Sequence edits in a minibinder against a Streptomyces tetratricopeptide repeat protein

The target was a Streptomyces tetratricopeptide repeat protein, possibly a single domain of it, with the sequence: MRGTPAGPVLAADIRSAMVVAGLGLARTLRAAGRTRDALPVLRLALQERAPDGEGDPLAVQLELSDMLEETGQTREAMEVLEQAFQQVHRFYGPEAVQVCRRLASLLQESGNHIQACEVLEHALDLLQDGSRALP

The starting binder, a 92-residue minibinder, had the sequence: DEDELLDAIEEFLDEIERLIEKLDERGSSGDSRGWYQALEELLEELREALKDRKKKKSDDDDLNTIIEKLIKLAFAFFMFLQFLSFEQSRRR

The predicted pose of the binder on its target:
């Protein structure tokens, strides 16, 4: 007999399963050389995760931006990271720091050095605050 | 390299099975039984294809077939999740 929470399937369980399955499939497709096929999978997982801020979308956004960059869609990758950055203060995990690192790298490569510095300053703030929130 | 890919696919299948079991524990009903059967059949087909591929290294068409089966399984699983989400909203 299970000792887990009784009752019907919770919306959070469904969204968690979507994230886990979406990330796993996308990573597997990437390993198979099918990164372009992985993009809609990640977009679906992000959309179904309740993007209004319940839960942590950063892992999906990081994977999506990474695969967008890999397939040559650097502008869209930056847009995904910029969207993640606007929510990064709400999350205190290693993914939040990675969003800042990746966004700053892309900004630096595109010549937006002042913006890259501003993003890195925020990453330092996260590391200072995150010492109490990191796993 | 192909051995790492096949291992990654197997790990994904194990994860999907764990997710299915967790979801089944929480809300399995007669309406869900057809979904579990369909998912189980797709998992079995894919595991057999992986077993055959590991035993016989054939051309890229066989590997592409494995990837298409993987996408089909994942799509079915996402549709199952949508079905569960719809059922939960009706219950509330």
């Amino acid at each position: 007999m299970r000792g887990t929470p009784a009752g019907p399937v919770l919306a959070a369980d469904i969204r968690s399963a979507m994230v886990v399955a979406g990330l796993g499939l996308a990573r597997t497709l990437r390993a198979a050389g099918r990164t372009r096929d992985a993009l809609p999978v990640l977009r679906l997982a992000l959309q179904e995760r309740a993007p209004d801020g319940e839960g942590d979308p950063l892992a999906v956004q990081l994977e999506l931006s990474d695969m967008l960059e890999e397939t040559g869609q650097t502008r869209e990758a930056m847009e995904v990271l910029e969207q993640a950055f606007q929510q990064v203060h709400r999350f205190y995990g290693p993914e939040a720091v990675q969003v800042c690192r990746r966004l700053a790298s892309l900004l630096q490569e595109s010549g937006n050095h002042i913006q890259a510095c501003e993003v890195l300053e925020h990453a330092l703030d996260l590391l200072q605050d995150g010492s109490r929130a990191l796993p | 390299d192909e051995d790492e890919l096949l291992d990654a696919i197997e790990e994904f299948l194990d994860e999907i099975e764990r997710l299915i079991e967790k979801l089944d524990e929480r809300g399995s009903s007669g309406d869900s039984r057809g979904w579990y059967q369909a998912l189980e059949e797709l998992l079995e087909e894919l595991r057999e294809a992986l077993k055959d591929r590991k035993k016989k290294k054939s051309d890229d068409d066989d590997l592409n077939t494995i990837i298409e089966k993987l996408i089909k399984l994942a799509f079915a699983f996402f549709m199952f999740l949508q079905f569960l989400s719809f059922e939960q909203s009706r219950r509330r």

The site was a largely nonpolar, helical surface. Binder helices 1 and 3 covered target A17, V20, A21, L25 and T28 at its center, while salt bridges at either end joined binder R26 to target D13 and binder E68 to target R34. Binding was never measured; all structures and outcomes came from a predictive model. Each binder mutant was compared with the parent sequence, meaning the best design up to that point.

The first mutant combined G to F at position 27 with S to L at position 85, and was computed to be about neutral. Binder G27, in a loop, had no stable contact, whereas F27 lay against target L10 and I14. In helix 3, S85 had only grazed target I14, while L85 reached A11, I14 and M18. The added nonpolar contact brought no evident gain, and neither edit was kept.

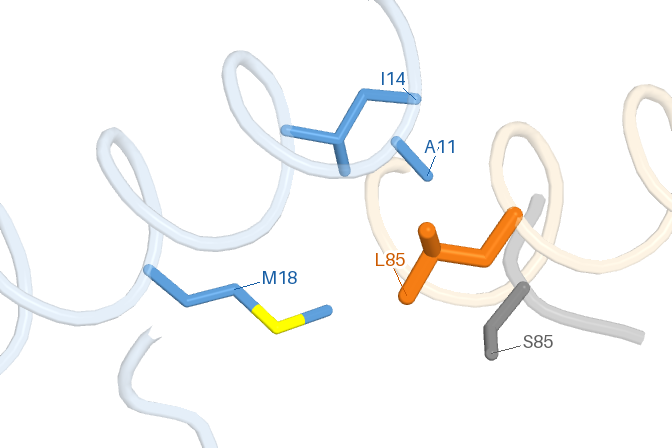
S to L at position 85, with the old side chain in gray, the new one in orange, and target A11, I14 and M18 in blue. These views use one predicted model apiece and draw its polar contacts as dashes; the discussion ignores those that don't recur across predictions.

K to Y at position 22, together with F to I at position 78, was expected to reduce affinity. In helix 1, Y22 packed against and hydrogen-bonded to target D13, which K22 had only brushed, and binder R26 gained a hydrogen bond to the backbone of target P8. In helix 3, I78 met target M18 and L44 in place of A21. Losing the phenyl ring may have outweighed the new polar contacts.

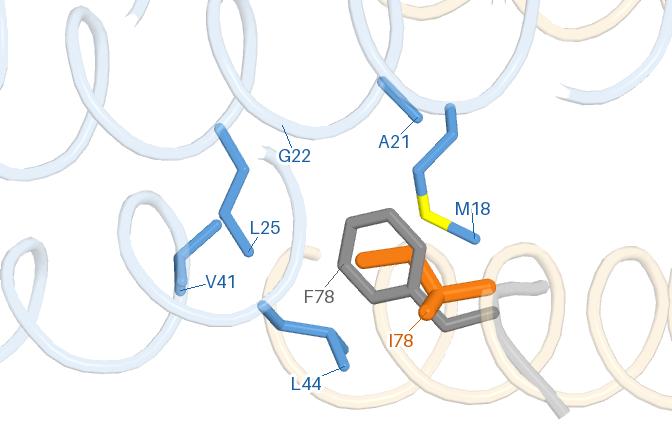
F to I at position 78, among target M18, A21, G22, L25, V41 and L44.

With N to L at position 64 and L to I at position 81, the binder was far less likely to bind, by the model. Both positions lay in helix 3, where N64 had made no lasting contact and L81 had rested on target A17 and M18. The mutant could not be placed reliably. Isoleucine branches closer to the backbone than leucine and may have fitted poorly there, although an effect of L64 could not be excluded.

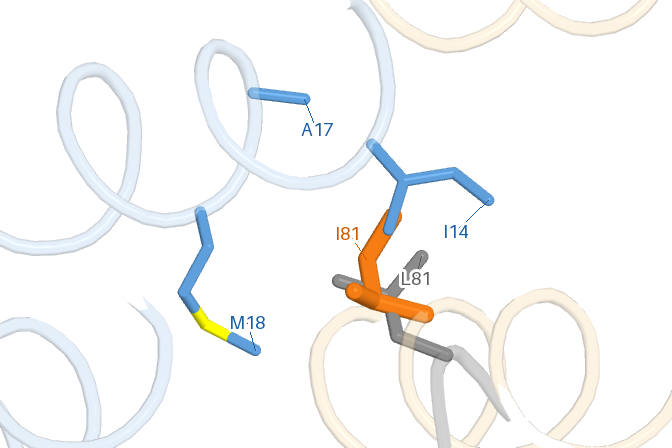
L to I at position 81, beside target I14, A17 and M18.

A mutant carrying E to Y at position 15 and I to Y at position 71 was computed to be strongly unfavorable. In the parent sequence, E15 in helix 1 lay against target V20, and I71 in helix 3 against target L29. No dependable complex emerged, so crowding of these aliphatic residues by a bulky phenol ring remained only a possible explanation.

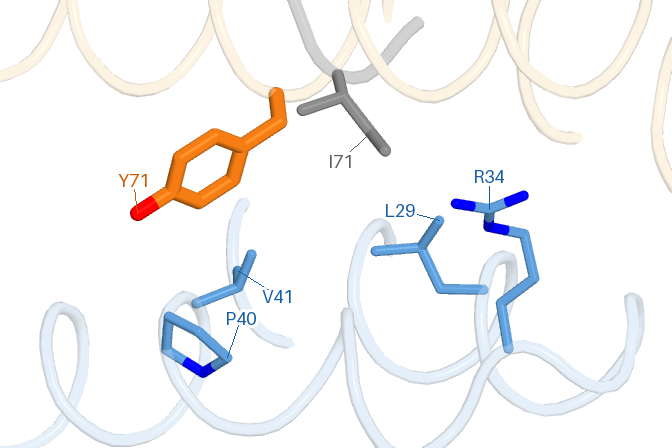
I to Y at position 71, near target L29, R34, P40 and V41.

Lower affinity was expected from L to E at position 5 combined with G to D at position 27. Near the start of helix 1, E5 retained the leucine's contacts with target A31 and A32, and D27, like the glycine, found no stable partner. The cost may have come from setting a carboxylate beside two alanines, which offer nothing to balance its charge.

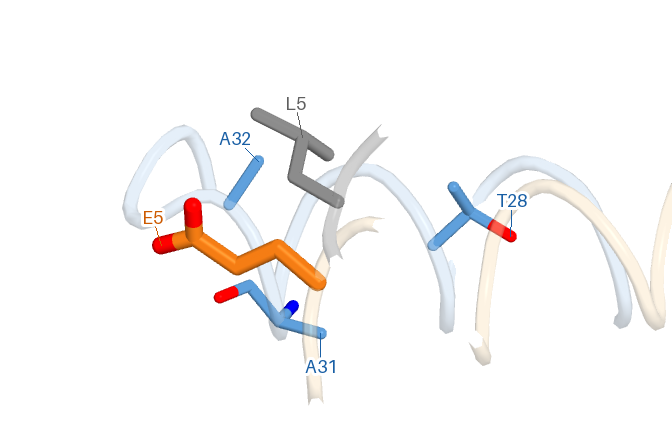
L to E at position 5, next to target T28, A31 and A32.

Pairing L to A at position 70 with F to Y at position 78 made binding much less likely, by the model. Binder L70, in helix 3, had covered target L25 and T28, and F78 had contacted target A21. The mutant's placement was uncertain. Alanine removed most of a central nonpolar side chain and tyrosine brought a hydroxyl to a hydrophobic surface, so either edit could have been responsible.

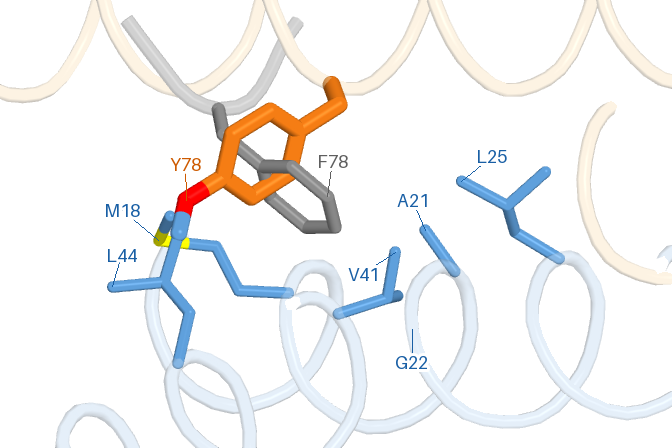
F to Y at position 78, with target M18, A21, G22, L25, V41 and L44.

F to L at position 12 and L to K at position 70 were together expected to reduce affinity sharply. The ring of binder F12, in helix 1, had spanned target A21, G24 and L25, sharing the last with binder L70. The model found no convincing arrangement for this mutant. Burying a charged lysine against target L25 was a plausible cause, but its effect was not separated from that of L12.

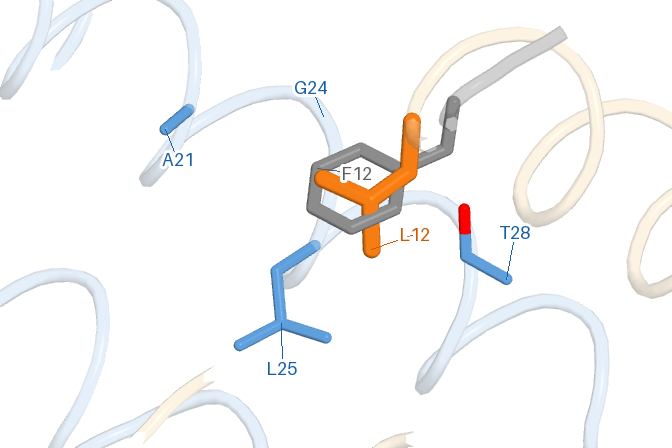
F to L at position 12, with the mutant laid onto the parent's pose beside target A21, G24, L25 and T28.

The combination of F to W at position 78 and Q to W at position 88 was computed to be unfavorable. W78 reached target M18, L44 and E48 instead of A21. Near the end of helix 3, Q88 had hydrogen-bonded to the backbone of target V9 and A11, whereas W88 simply lay against target P5 and L10. Binder L84 also lost contact with target I14, suggesting that the larger rings had unsettled this end of the helix.

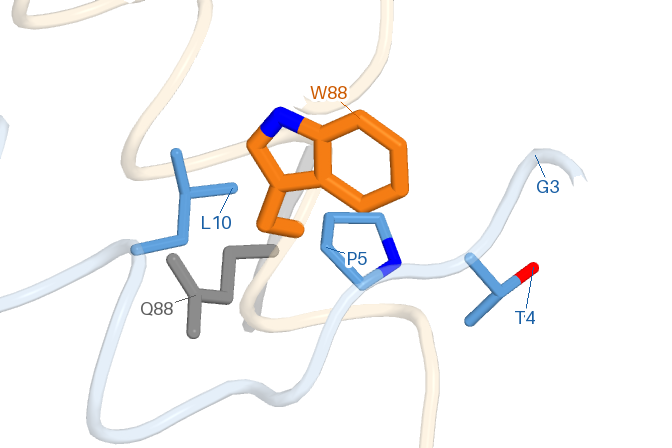
Q to W at position 88, with the old binder laid onto the new pose near target G3, T4, P5 and L10.

After I to N at position 67 and L to W at position 84, the model rated binding as far less likely. These helix 3 residues had held opposite ends of the site, I67 on target A32 and R34, and L84 on target I14. Their replacements had no trustworthy contacts to examine. Asparagine may have been too polar for the first patch, or tryptophan too large for the second.

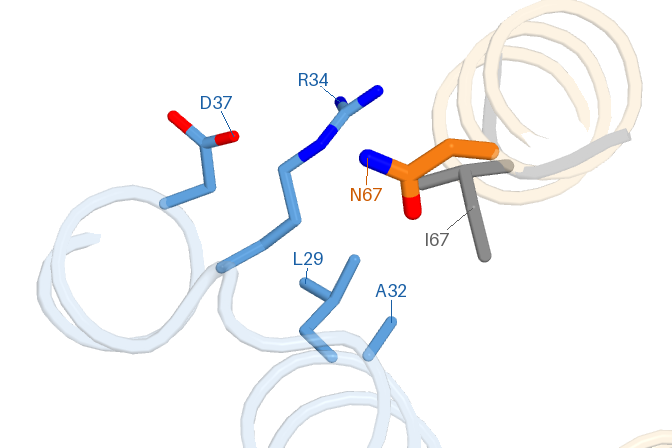
I to N at position 67, with the mutant laid onto the parent's pose beside target L29, A32, R34 and D37.

I to Q at position 67 with F to V at position 78 was computed to be highly unfavorable. No well-defined complex was obtained. Glutamine put an amide where isoleucine had met target A32 and R34, and valine lacked the reach of the ring that had touched target A21. Both edits plausibly reduced the hydrophobic surface that helix 3 could bury.

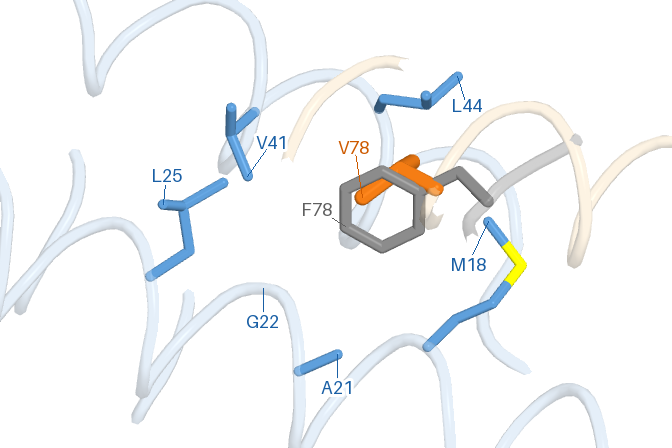
F to V at position 78, facing target M18, A21, G22, L25, V41 and L44.

When F to W at position 78 was paired with Q to H at position 88, affinity was expected to fall. W78 contacted target M18, G22 and L44. H88 touched target G7 and hydrogen-bonded to its backbone, replacing the glutamine's bonds to target V9 and A11. Because both W78 mutants also altered Q88, the loss could not be assigned to the tryptophan.

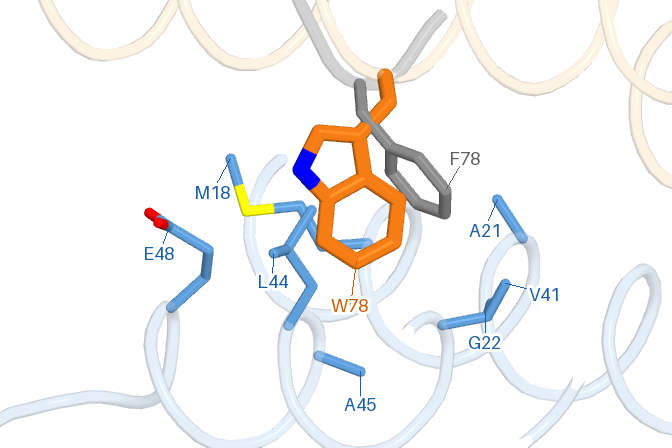
F to W at position 78, amid target M18, A21, G22, V41, L44, A45 and E48.

The mutant with I to L at position 9 and Q to A at position 88 was less likely to bind, by the model. In helix 1, L9 preserved the contact with target T28. A88, whose side chain cannot form hydrogen bonds, only skimmed target L10. The missing bonds to the target backbone seemed the likelier cause, given the conservative change at position 9.

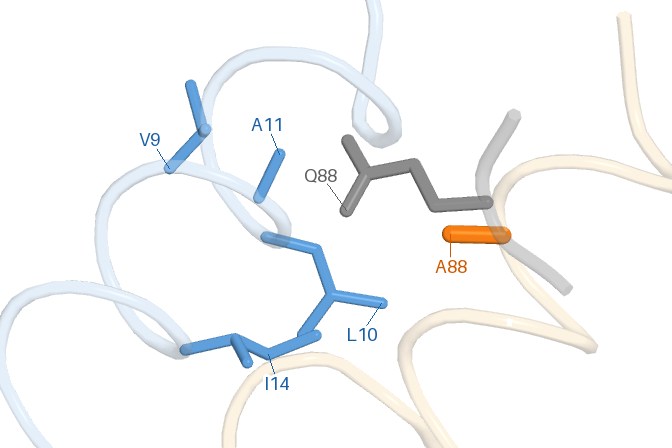
Q to A at position 88, alongside target V9, L10, A11 and I14.

F to I at position 78, this time with Q to N at position 82, was computed to be unfavorable. I78 contacted only target L44, and binder I67 lost its contact with target A32. N82, in helix 3, touched target E48, whereas Q82 had lacked a consistent partner. The result again fitted the idea that a shorter, branched side chain substituted poorly for F78.

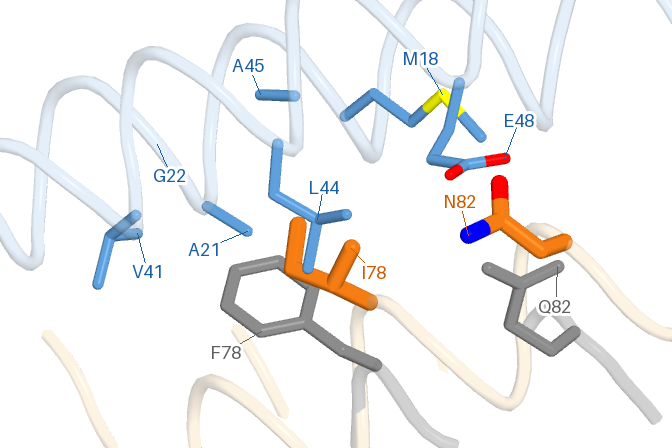
F to I at position 78 and Q to N at position 82, with target M18, A21, G22, V41, L44, A45 and E48.

A large drop in affinity was expected for F to V at position 77 combined with Q to M at position 88. Binder F77, in helix 3, had covered target A17 and A21, small residues that leave room for a broad ring. Valine probably underfilled that space, and methionine lacked the amide that had bonded to the target backbone. The modelled complex was too uncertain to confirm either explanation, and the starting binder remained the parent sequence.

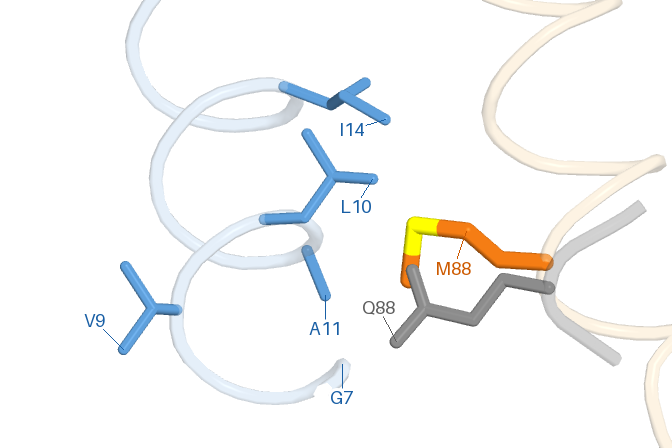
Q to M at position 88, near target G7, V9, L10, A11 and I14.

A to L at position 8 with R to H at position 26 was computed to be favorable. Both lay in helix 1. L8 stayed peripheral, grazing target A31 as well as T28. H26 exchanged the arginine's salt bridge to target D13 for a hydrogen bond and also lay against target V9 and L10. Nearby, binder K22 settled onto target D13 and binder L23 onto target D13 and I14, although binder I16 lost target A21. The compact ring may have let this end of the helix sit closer, though neither edit was tested alone. Both were carried into the new parent sequence.

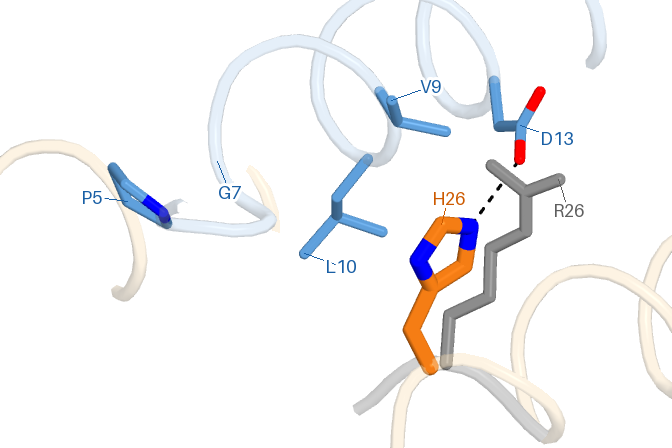
R to H at position 26, beside target P5, G7, V9, L10 and D13.

On that background, L to V at position 5 and F to T at position 12 were expected to enhance affinity. V5 kept target A32 but not A31. T12 gave up target A21 and G24, retained L25 and formed a hydrogen bond to target T28. Binder I16, L19 and I71 gained contacts with target L25, A21 and D37, respectively, while binder L70 lost target T28 and binder F77 lost target A17. A smaller residue at position 12 may have allowed its neighbors to close in while supplying a polar partner, although V5 could also have contributed. This mutant became the parent sequence.

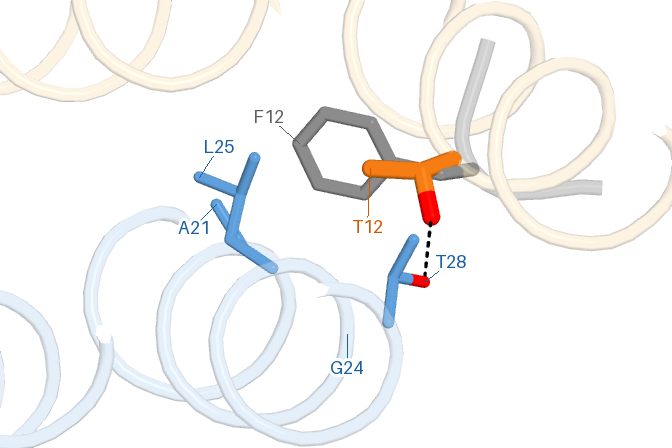
F to T at position 12, facing target A21, G24, L25 and T28.

Adding L to F at position 23 and F to L at position 77 left the binder far less likely to bind, by the model. In helix 1, F23 kept target D13 and I14 and extended to V9 and A17, but L77 scarcely reached target A21. Binder L19 lost target V20, binder H26 lost target L10, and a hydrogen bond from binder Q82 to target Q47 disappeared. Moving bulk from helix 3 to helix 1 may have disturbed the seating of both.

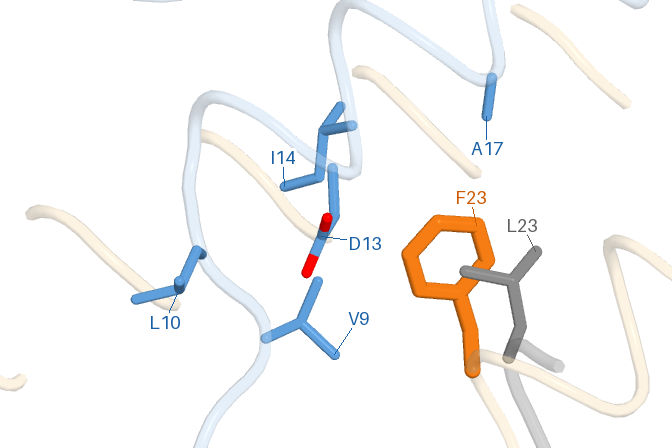
L to F at position 23, among target V9, L10, D13, I14 and A17.

V to S at position 5 together with F to T at position 78 was computed to be very unfavorable. In the parent sequence, V5 touched target A32, and F78 by then sat among target M18, G22, L44 and A45. The model gave no reliable position for the mutant. Small hydroxyl-bearing side chains were probably poor replacements on these nonpolar patches.

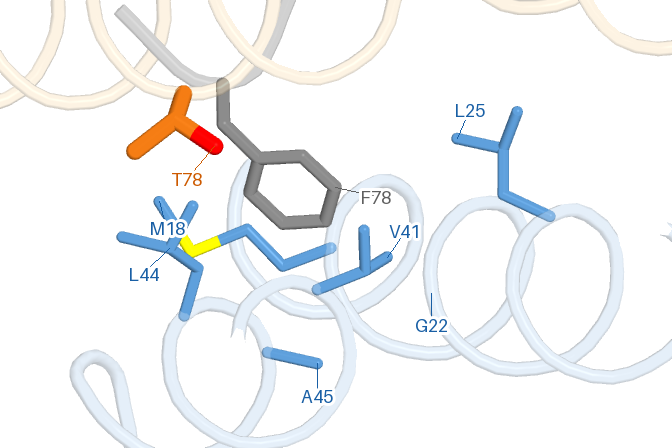
F to T at position 78, with the mutant laid onto the parent's pose near target M18, G22, L25, V41, L44 and A45.

The best design overall carried L to V at position 5, A to L at position 8, F to T at position 12 and R to H at position 26. Its interface was predicted with confidence, and it was far more likely to bind than the starting binder, by the model. Its sequence was: DEDEVLDLIEETLDEIERLIEKLDEHGSSGDSRGWYQALEELLEELREALKDRKKKKSDDDDLNTIIEKLIKLAFAFFMFLQFLSFEQSRRR

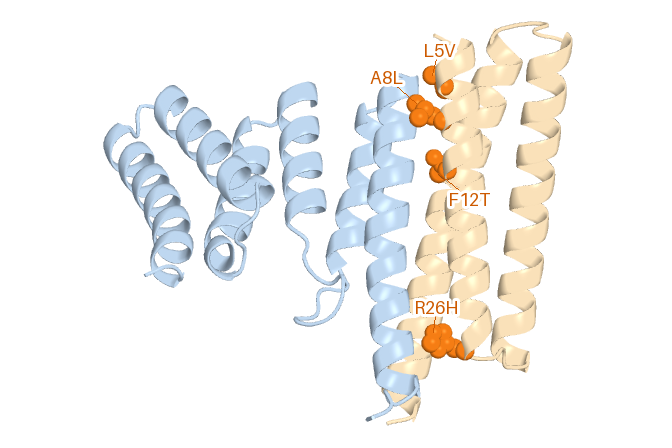
The whole final complex, with the target in pale blue, the binder in pale orange and the side chains that differ from the start as orange spheres.

Because edits came in pairs, preferences at single positions were inferences. In binder helix 3, the predictions favored keeping the hydrophobic face: F77 over target A21, F78 among target M18, G22, L44 and A45, and aliphatic I67, L70, I71, L81 and L84 along the strip from target A32 to I14. Polar residues bordered this face, with binder E68 paired to target R34, binder Q82 and S85 bonded to target Q47 and E48, and binder Q88 bonded to the target backbone, at G7 in the final design.

In binder helix 1, the predictions favored compact side chains matched to their partners: nonpolar V5 on target A32, the T12 hydroxyl at target T28, and the H26 ring against target V9, L10 and D13, with binder I16, L19 and L23 packing in between. They disfavored mutants that put charged or polar groups at binder positions 5, 67 or 70, added large rings at 23, 71 or 84, or replaced F77, F78, L81 or Q88.